# Minibinder substitutions against a phage major tail protein

The target is a phage major tail protein of the TP901-1 family, from Negativicutes.

Target sequence: MKMADKVRAKLAAVHTKLEGKYVLIYLNFGEGATETTPKWAMIGGQKSGDLDLSADSIDASDKTSGGWGEKYPGIKSSELSVEGNIVGGDEAYQALRDAFNAGEPVDICRYDSKNKTADRNWYSITELSDETPHDDIATFSLKLEGIGAPKYYEKLTSVDSVGTTAAASTTTTGTGK

Starting binder sequence: SEEEEKEERIRSLRRDIKELERMIEETEEDIEILREAIEEGGSDNEELQDEIDYLKLYKANYIRMLASVKRQLKRAQQ

Predicted complex (target, then binder):
């Protein structure tokens, strides 16, 4: 509540550093993993995991108003950037490489361990690079573009609660069968 | 040769084990430093506890990976 109600979303509001520190990126990968019964595996030693949400403008300005015109929200998109260290034996990182090589989308959640919230989406991997310097830790850089709208979760007890049907069933209170 | 490839894989797995053990130790040291800071402050510091909880997630992940690599090494030596 202490953020000003009428504060414009400037760069400072977009880059809340303390909030971003506790966000961890998980891949849905593991024994028996499915979209409805996810198995969340953390990707290596992450240094950052930033989600950028945007909407494309429907651009008519240069053709109708000399650079000043009506902009309408167009197709929405999301981009997730992850950087960190590669640890040997990181099965989740290997699964990402396999998906990238196969051109397959990946199911990712960003879990905020401080606020107990998450967002989840399918992503296309648009960039995956790594570097293994002699006598130093191997690093990776990962860029992902979201497929469709993210799903949001609150009041989580753990990352394992993200995307389970138990959370959805509690809102119905019906006699499920 | 197949024997050279097997030996290289064993060396790589052993290197991975040492790296994971180092990462676990560093994480444990960081957690202990934060615990000591909480005790020295004489108060329940929510920010420091949040940091500890965060590091515990990393530690749990490294332990899981270490177990996996140890199983791979055992299999490679057979």
């Amino acid at each position: 509540m202490k953020m000003a109600d009428k504060v414009r979303a400037k760069l400072a509001a977009v880059h809340t550093k303390l909030e971003g520190k506790y966000v961890l990126i998980y891949l849905n990968f593991g024994e028996g993993a499915t979209e409805t019964t996810p198995k969340w595996a953390m990707i290596g030693g992450q240094k950052s995991g930033d989600l950028d949400l945007s909407a494309d403008s429907i651009d008519a300005s240069d053709k109708t108003s000399g650079g000043w015109g009506e902009k309408y929200p167009g197709i929405k998109s999301s981009e997730l950037s992850v950087e960190g260290n590669i640890v040997g034996g990181d099965e989740a990182y290997q699964a990402l490489r396999d998906a990238f090589n196969a051109g397959e989308p990946v199911d990712i959640c960003r879990y905020d361990s401080k606020n107990k919230t998450a967002d989840r989406n399918w992503y296309s991997i648009t960039e995956l690079s790594d570097e293994t310097p002699h006598d130093d830790i191997a690093t990776f850089s990962l860029k992902l573009e979201g497929i469709g709208a993210p799903k949001y979760y609150e009041k989580l007890t753990s990352v394992d609660s993200v995307g389970t049907t138990a959370a959805a069933s509690t809102t119905t209170t019906g006699t499920g069968k | 040769s197949e024997e050279e490839e097997k030996e290289e894989r064993i060396r790589s797995l052993r290197r991975d084990i040492k790296e994971l053990e180092r990462m676990i130790e560093e994480t444990e040291e960081d957690i202990e430093i934060l615990r000591e800071a909480i005790e020295e402050g004489g108060s329940d510091n929510e920010e420091l506890q949040d940091e500890i909880d965060y590091l515990k997630l990393y530690k749990a992940n490294y332990i899981r990976m270490l177990a996996s690599v140890k199983r791979q090494l055992k299999r490679a030596q057979q």

All structures and all effects on binding described here come from computational prediction, not from measurement.

## Binder helix 2 along the target surface

The predicted outcome of Y62K is a loss of binding relative to the starting design, which remains the reference. The binder's Y62 only grazes target G45 and V87, yet with lysine there the complex cannot be modelled reliably. Such faint contacts do not explain the loss.

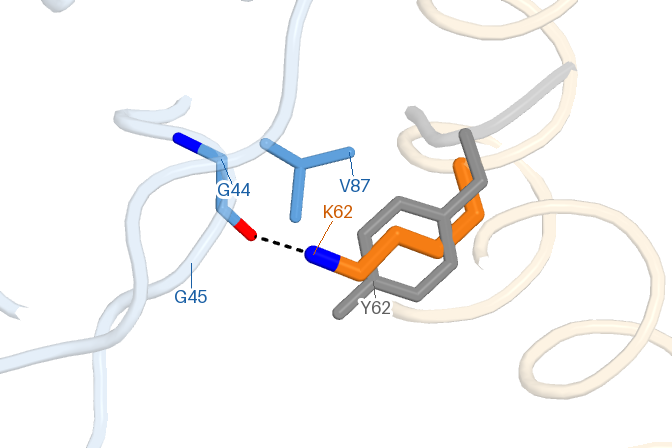
Y62K beside target G44, G45 and V87, with the old side chain in gray, the new one in orange and target residues in blue. Only one of the repeated predictions is pictured each time, with dashes for its possible hydrogen bonds; the text goes by what most predictions agree on, which may be fewer bonds.

M65Q seems binding-neutral in the prediction and is not kept. On helix 2, methionine rests against target V87 and D90, whereas glutamine hydrogen-bonds to D90. The binder also moves, and its Y58 loses a hydrogen bond to the backbone of target Q46, so gains and losses may cancel.

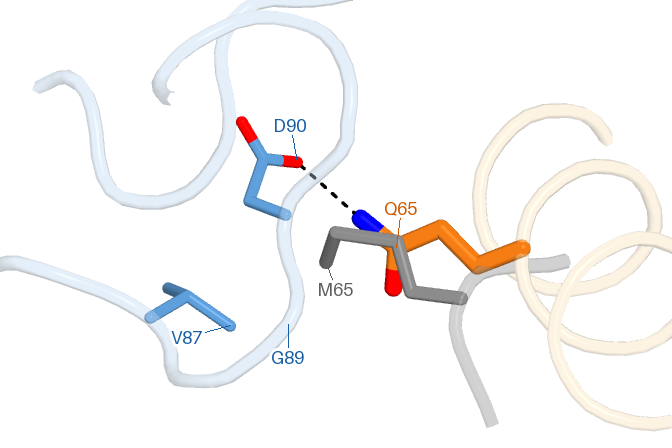
M65Q with target V87, G89 and D90.

Y58H is predicted to enhance affinity and becomes the reference. Tyrosine lies against target L24, M42 and G45 and hydrogen-bonds to the Q46 backbone, while histidine keeps only the L24 contact. A smaller ring may sit more comfortably here, though the contacts alone do not account for the gain.

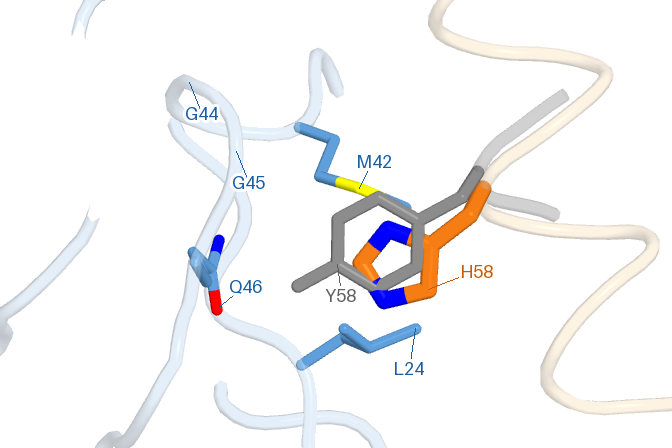
Y58H with target L24, M42, G44, G45 and Q46.

With Y54V in place, modelled binding is stronger than for the reference, and the substitution is carried forward with Y58H. Tyrosine touches target K21, Y22 and L24 and hydrogen-bonds to the K21 backbone; valine retains the nonpolar contacts with Y22 and L24. Binder E51 trades its hydrogen bond to Y22 for packing against K21 and Y22, and binder N61 gains a hydrogen bond to the target's M42 backbone. A compact hydrophobic residue may let the helix settle better.

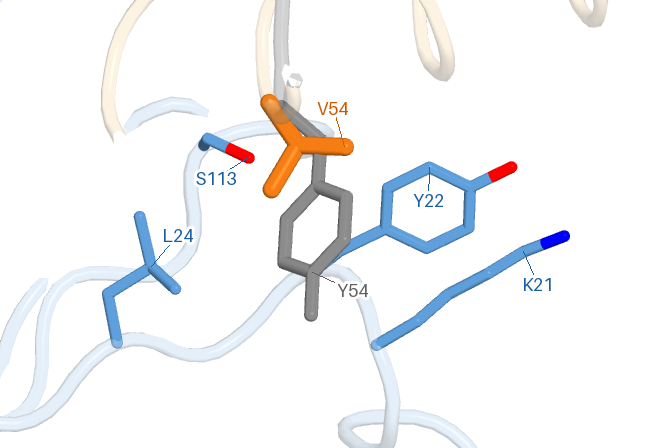
Y54V with target K21, Y22, L24 and S113.

According to the prediction, the L57D mutant binds far worse than the reference and is dropped. Leucine nestles against target L24 and Y111, but aspartate only skims L24, Y26 and M42. The binder is displaced, losing the contacts of its M23 with V87 and V54 with L24, as well as N61's hydrogen bond. A charged group is probably costly to bury on this hydrophobic patch.

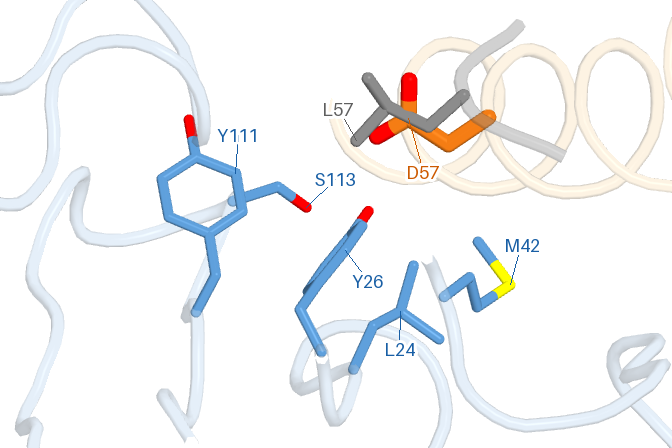
L57D with target L24, Y26, M42, Y111 and S113.

## Around the target's glycine loop and M42

For D16Q, the computed outcome is a loss of binding, so aspartate stays. On binder helix 1, D16 sits against target G88, while the longer glutamine merely brushes G88 and G89. Binder N61 switches its hydrogen bond from the backbone of target M42 to that of G44, and binder R64 gains a salt bridge to target D90. That new ion pair is apparently not enough to compensate.

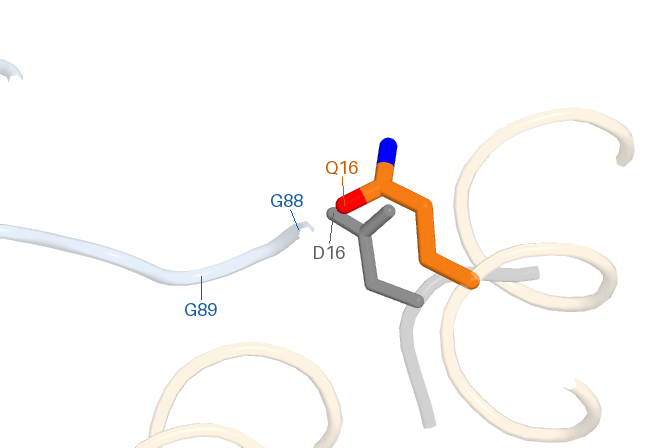
D16Q with target G88 and G89.

R64L looks very damaging to predicted binding and is discarded. In the reference, this helix 2 arginine has only glancing contact with target A41 and M42, yet the leucine mutant has no dependable docked position. Those contacts do not explain the drop, but the positive charge may matter near the target's acidic D90 and E91.

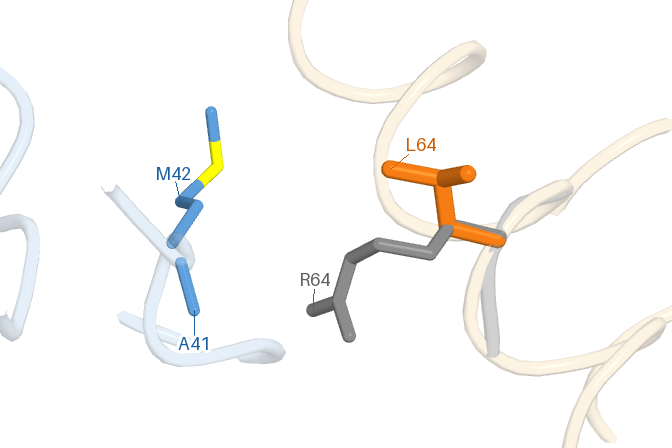
R64L laid onto the reference pose, with target A41 and M42.

## The patch at target Y22 and L24

H58M is expected to diminish affinity, and histidine is retained. The binder's histidine ring leans on target L24, whereas methionine hardly reaches L24 or M42. Since histidine also outperforms tyrosine, the site seems to favor a compact ring over either a larger ring or a flexible chain.

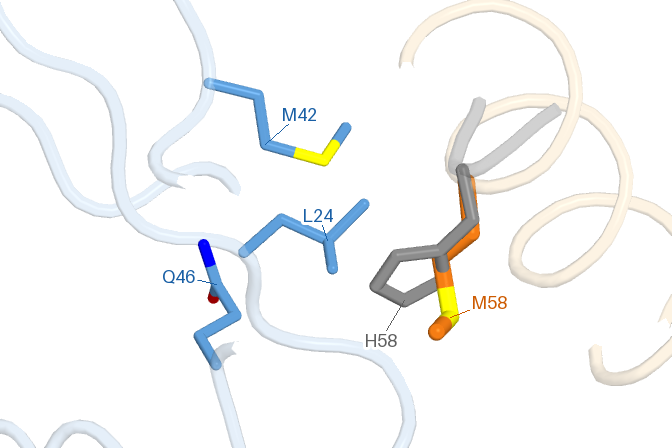
H58M with target L24, M42 and Q46.

With V54E in place, predicted binding is much weaker than for the reference, which stands. Valine covers target Y22 and L24, and with glutamate no credible binding arrangement emerges. The likely cause is a carboxylate forced against nonpolar surface, close to the binder's own acidic D50 and E51.

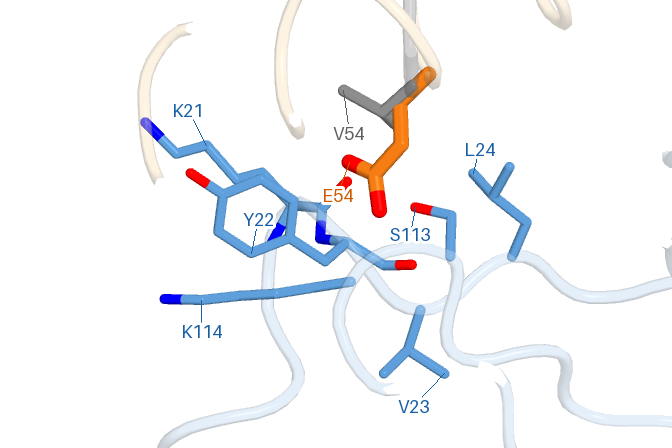
V54E laid onto the reference pose, with target K21, Y22, V23, L24, S113 and K114.

## The V87 to G89 loop and the binder's periphery

The M65T mutant is predicted to bind better than the reference and replaces it, now alongside Y54V/Y58H. Methionine contacts target V87 and D90, while threonine fits against G89. The gain comes even though binder E51 stops packing against K21, V54 leaves L24, and N61 loses its hydrogen bond to M42. Glycine has no side chain, so a short binder residue may allow a closer approach to this loop.

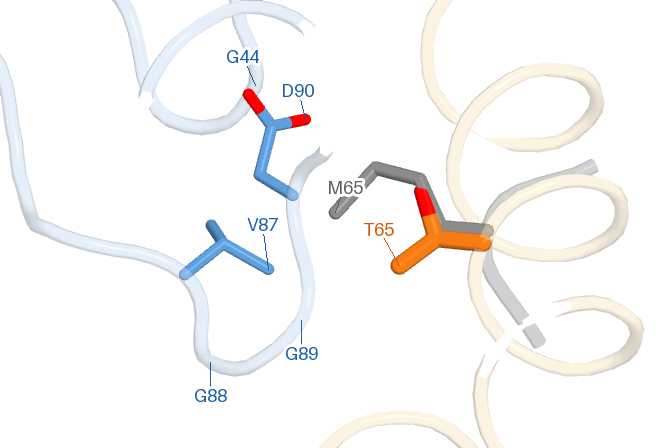
M65T with target G44, V87, G88, G89 and D90.

The modelled outcome of L55N is no real change in binding, and it is not adopted. Neither leucine nor asparagine at this helix 2 position holds a lasting contact with the target, which plausibly explains the tolerance. Binder V54 regains its contact with target L24 without evident benefit.

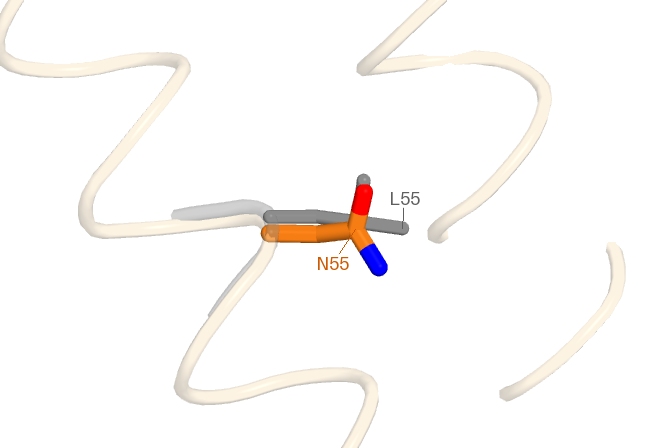
L55N, with no target residue near enough to draw.

M23L appears neutral for predicted binding, so the reference keeps methionine. Both side chains reach from helix 1 to target V87, suggesting that either of these similarly sized hydrophobic residues can do the job.

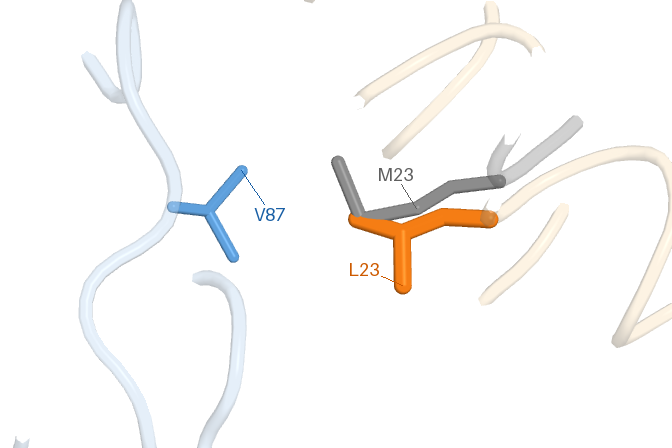
M23L with target V87.

## Contacts at target Y22, G88, G89 and E91

V54D is computed to diminish affinity sharply and is set aside. Binder V54 lies against the ring of target Y22, and the aspartate mutant cannot be placed with any certainty. Aspartate is close to valine in size, so together with V54E this points to negative charge, more than length, as the problem.

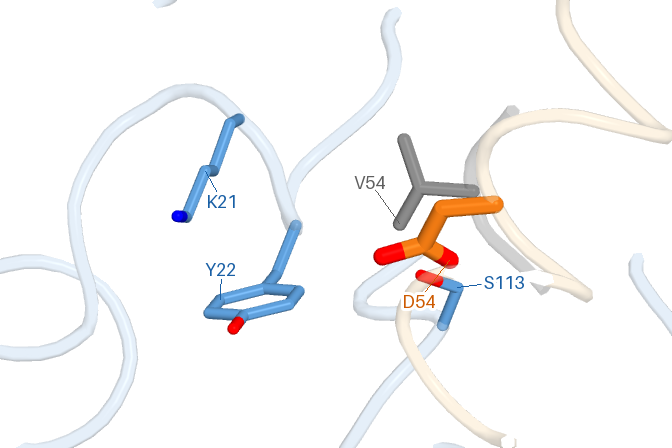
V54D laid onto the reference pose, with target K21, Y22 and S113.

With T65R in place, expected binding is far weaker than for the reference, and threonine stays. The binder's packing against target G89 gives way to a hydrogen bond with that residue's backbone, and no salt bridge appears despite the nearby D90 and E91. Methionine and glutamine perform alike here and threonine does better, so arginine may simply be too long and bulky.

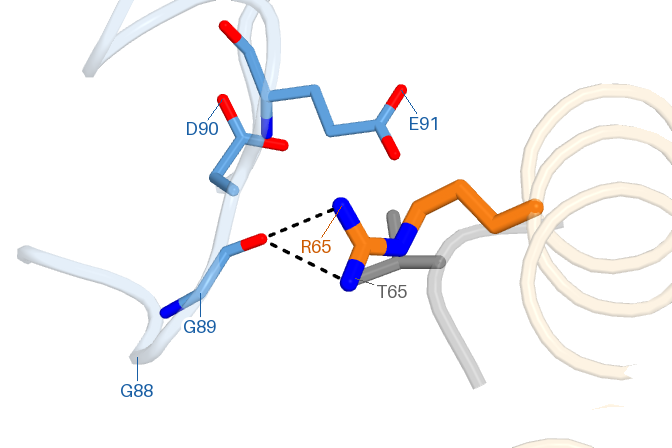
T65R with target G88, G89, D90 and E91.

The prediction has the D16A mutant binding worse than the reference, and it is not kept. Alanine still touches target G88, as aspartate does. Elsewhere, binder V69 takes over the G89 contact from T65, and V54 returns to target L24. With glutamine also unfavorable, aspartate's charge or shape may matter, though the contacts do not show how.

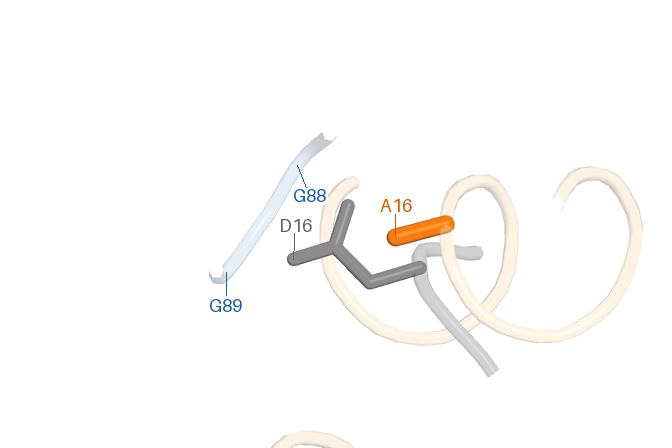
D16A with target G88 and G89.

The predicted outcome of R64E is a large loss of binding, so arginine is retained. In the current reference, binder R64 forms a salt bridge with target E91; with glutamate, the model finds no convincing complex. Repulsion between the two acids is plausible, but neutral leucine also fares very badly, suggesting that losing the arginine is itself costly.

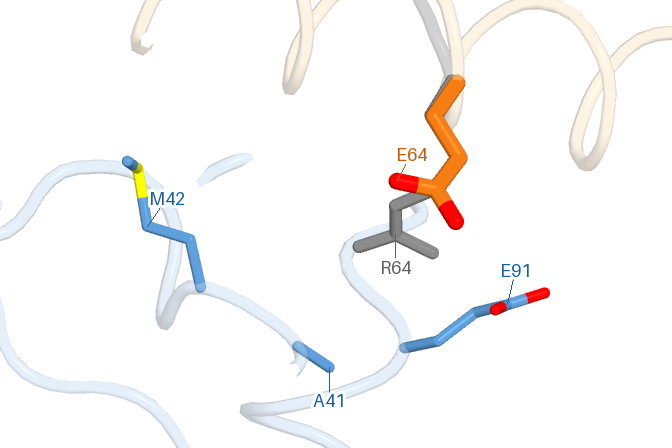
R64E laid onto the reference pose, with target A41, M42 and E91.

## Near the binder's N-terminus

K6R seems binding-neutral in the model and leaves the reference unchanged. Neither residue at this helix 1 position engages the target consistently, and the positive charge is conserved, so little effect is to be expected.

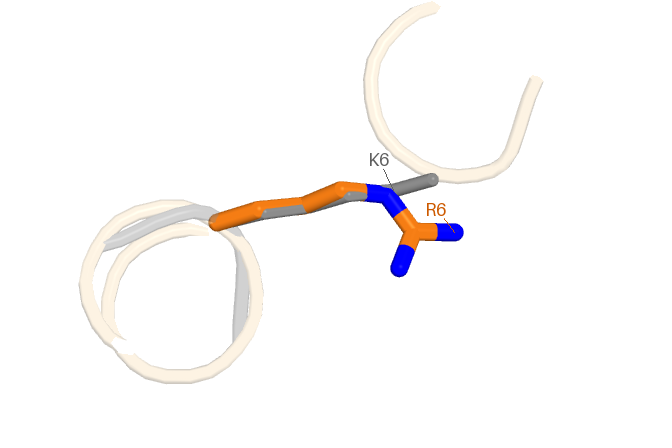
K6R, with no target residue close enough to draw.

## What the predictions favor

The best design is Y54V/Y58H/M65T. It is predicted to bind far better than the starting design, and its interface is modelled with confidence.

Final binder sequence: SEEEEKEERIRSLRRDIKELERMIEETEEDIEILREAIEEGGSDNEELQDEIDVLKLHKANYIRTLASVKRQLKRAQQ

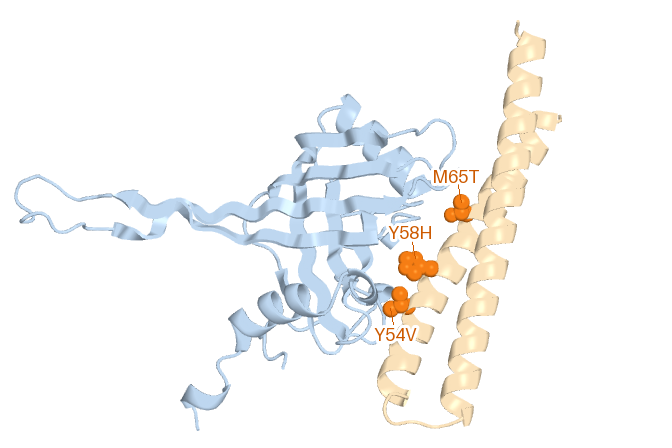
The whole final complex, with the target in pale blue, the binder in pale orange and the side chains that differ from the start as orange spheres.

Binder helix 2 carries most of the interface. Over the target's hydrophobic patch, the predictions favor a compact nonpolar residue at 54 against Y22, leucine at 57 against L24 and Y111, and histidine at 58 against L24. Next to the glycine loop they favor a short threonine at 65 against G89, and arginine at 64 to pair with E91. Helix 1 contributes aspartate at 16 against target G88 and methionine or leucine at 23 against V87.

Binder D50 contacts target Y22 and K114, E51 forms a salt bridge with K21, N61 rests against M42, and S68 hydrogen-bonds to E91, although none of these positions is tested by substitution. Binder positions 6 and 55 tolerate the changes tried.

The predictions argue against acidic residues at binder positions 54, 57 and 64, leucine at 64, arginine at 65, methionine at 58, lysine in place of Y62, and glutamine or alanine in place of D16. Each retained substitution makes a side chain smaller, which suggests that close fit to this target counts for more than added bulk or extra hydrogen bonds.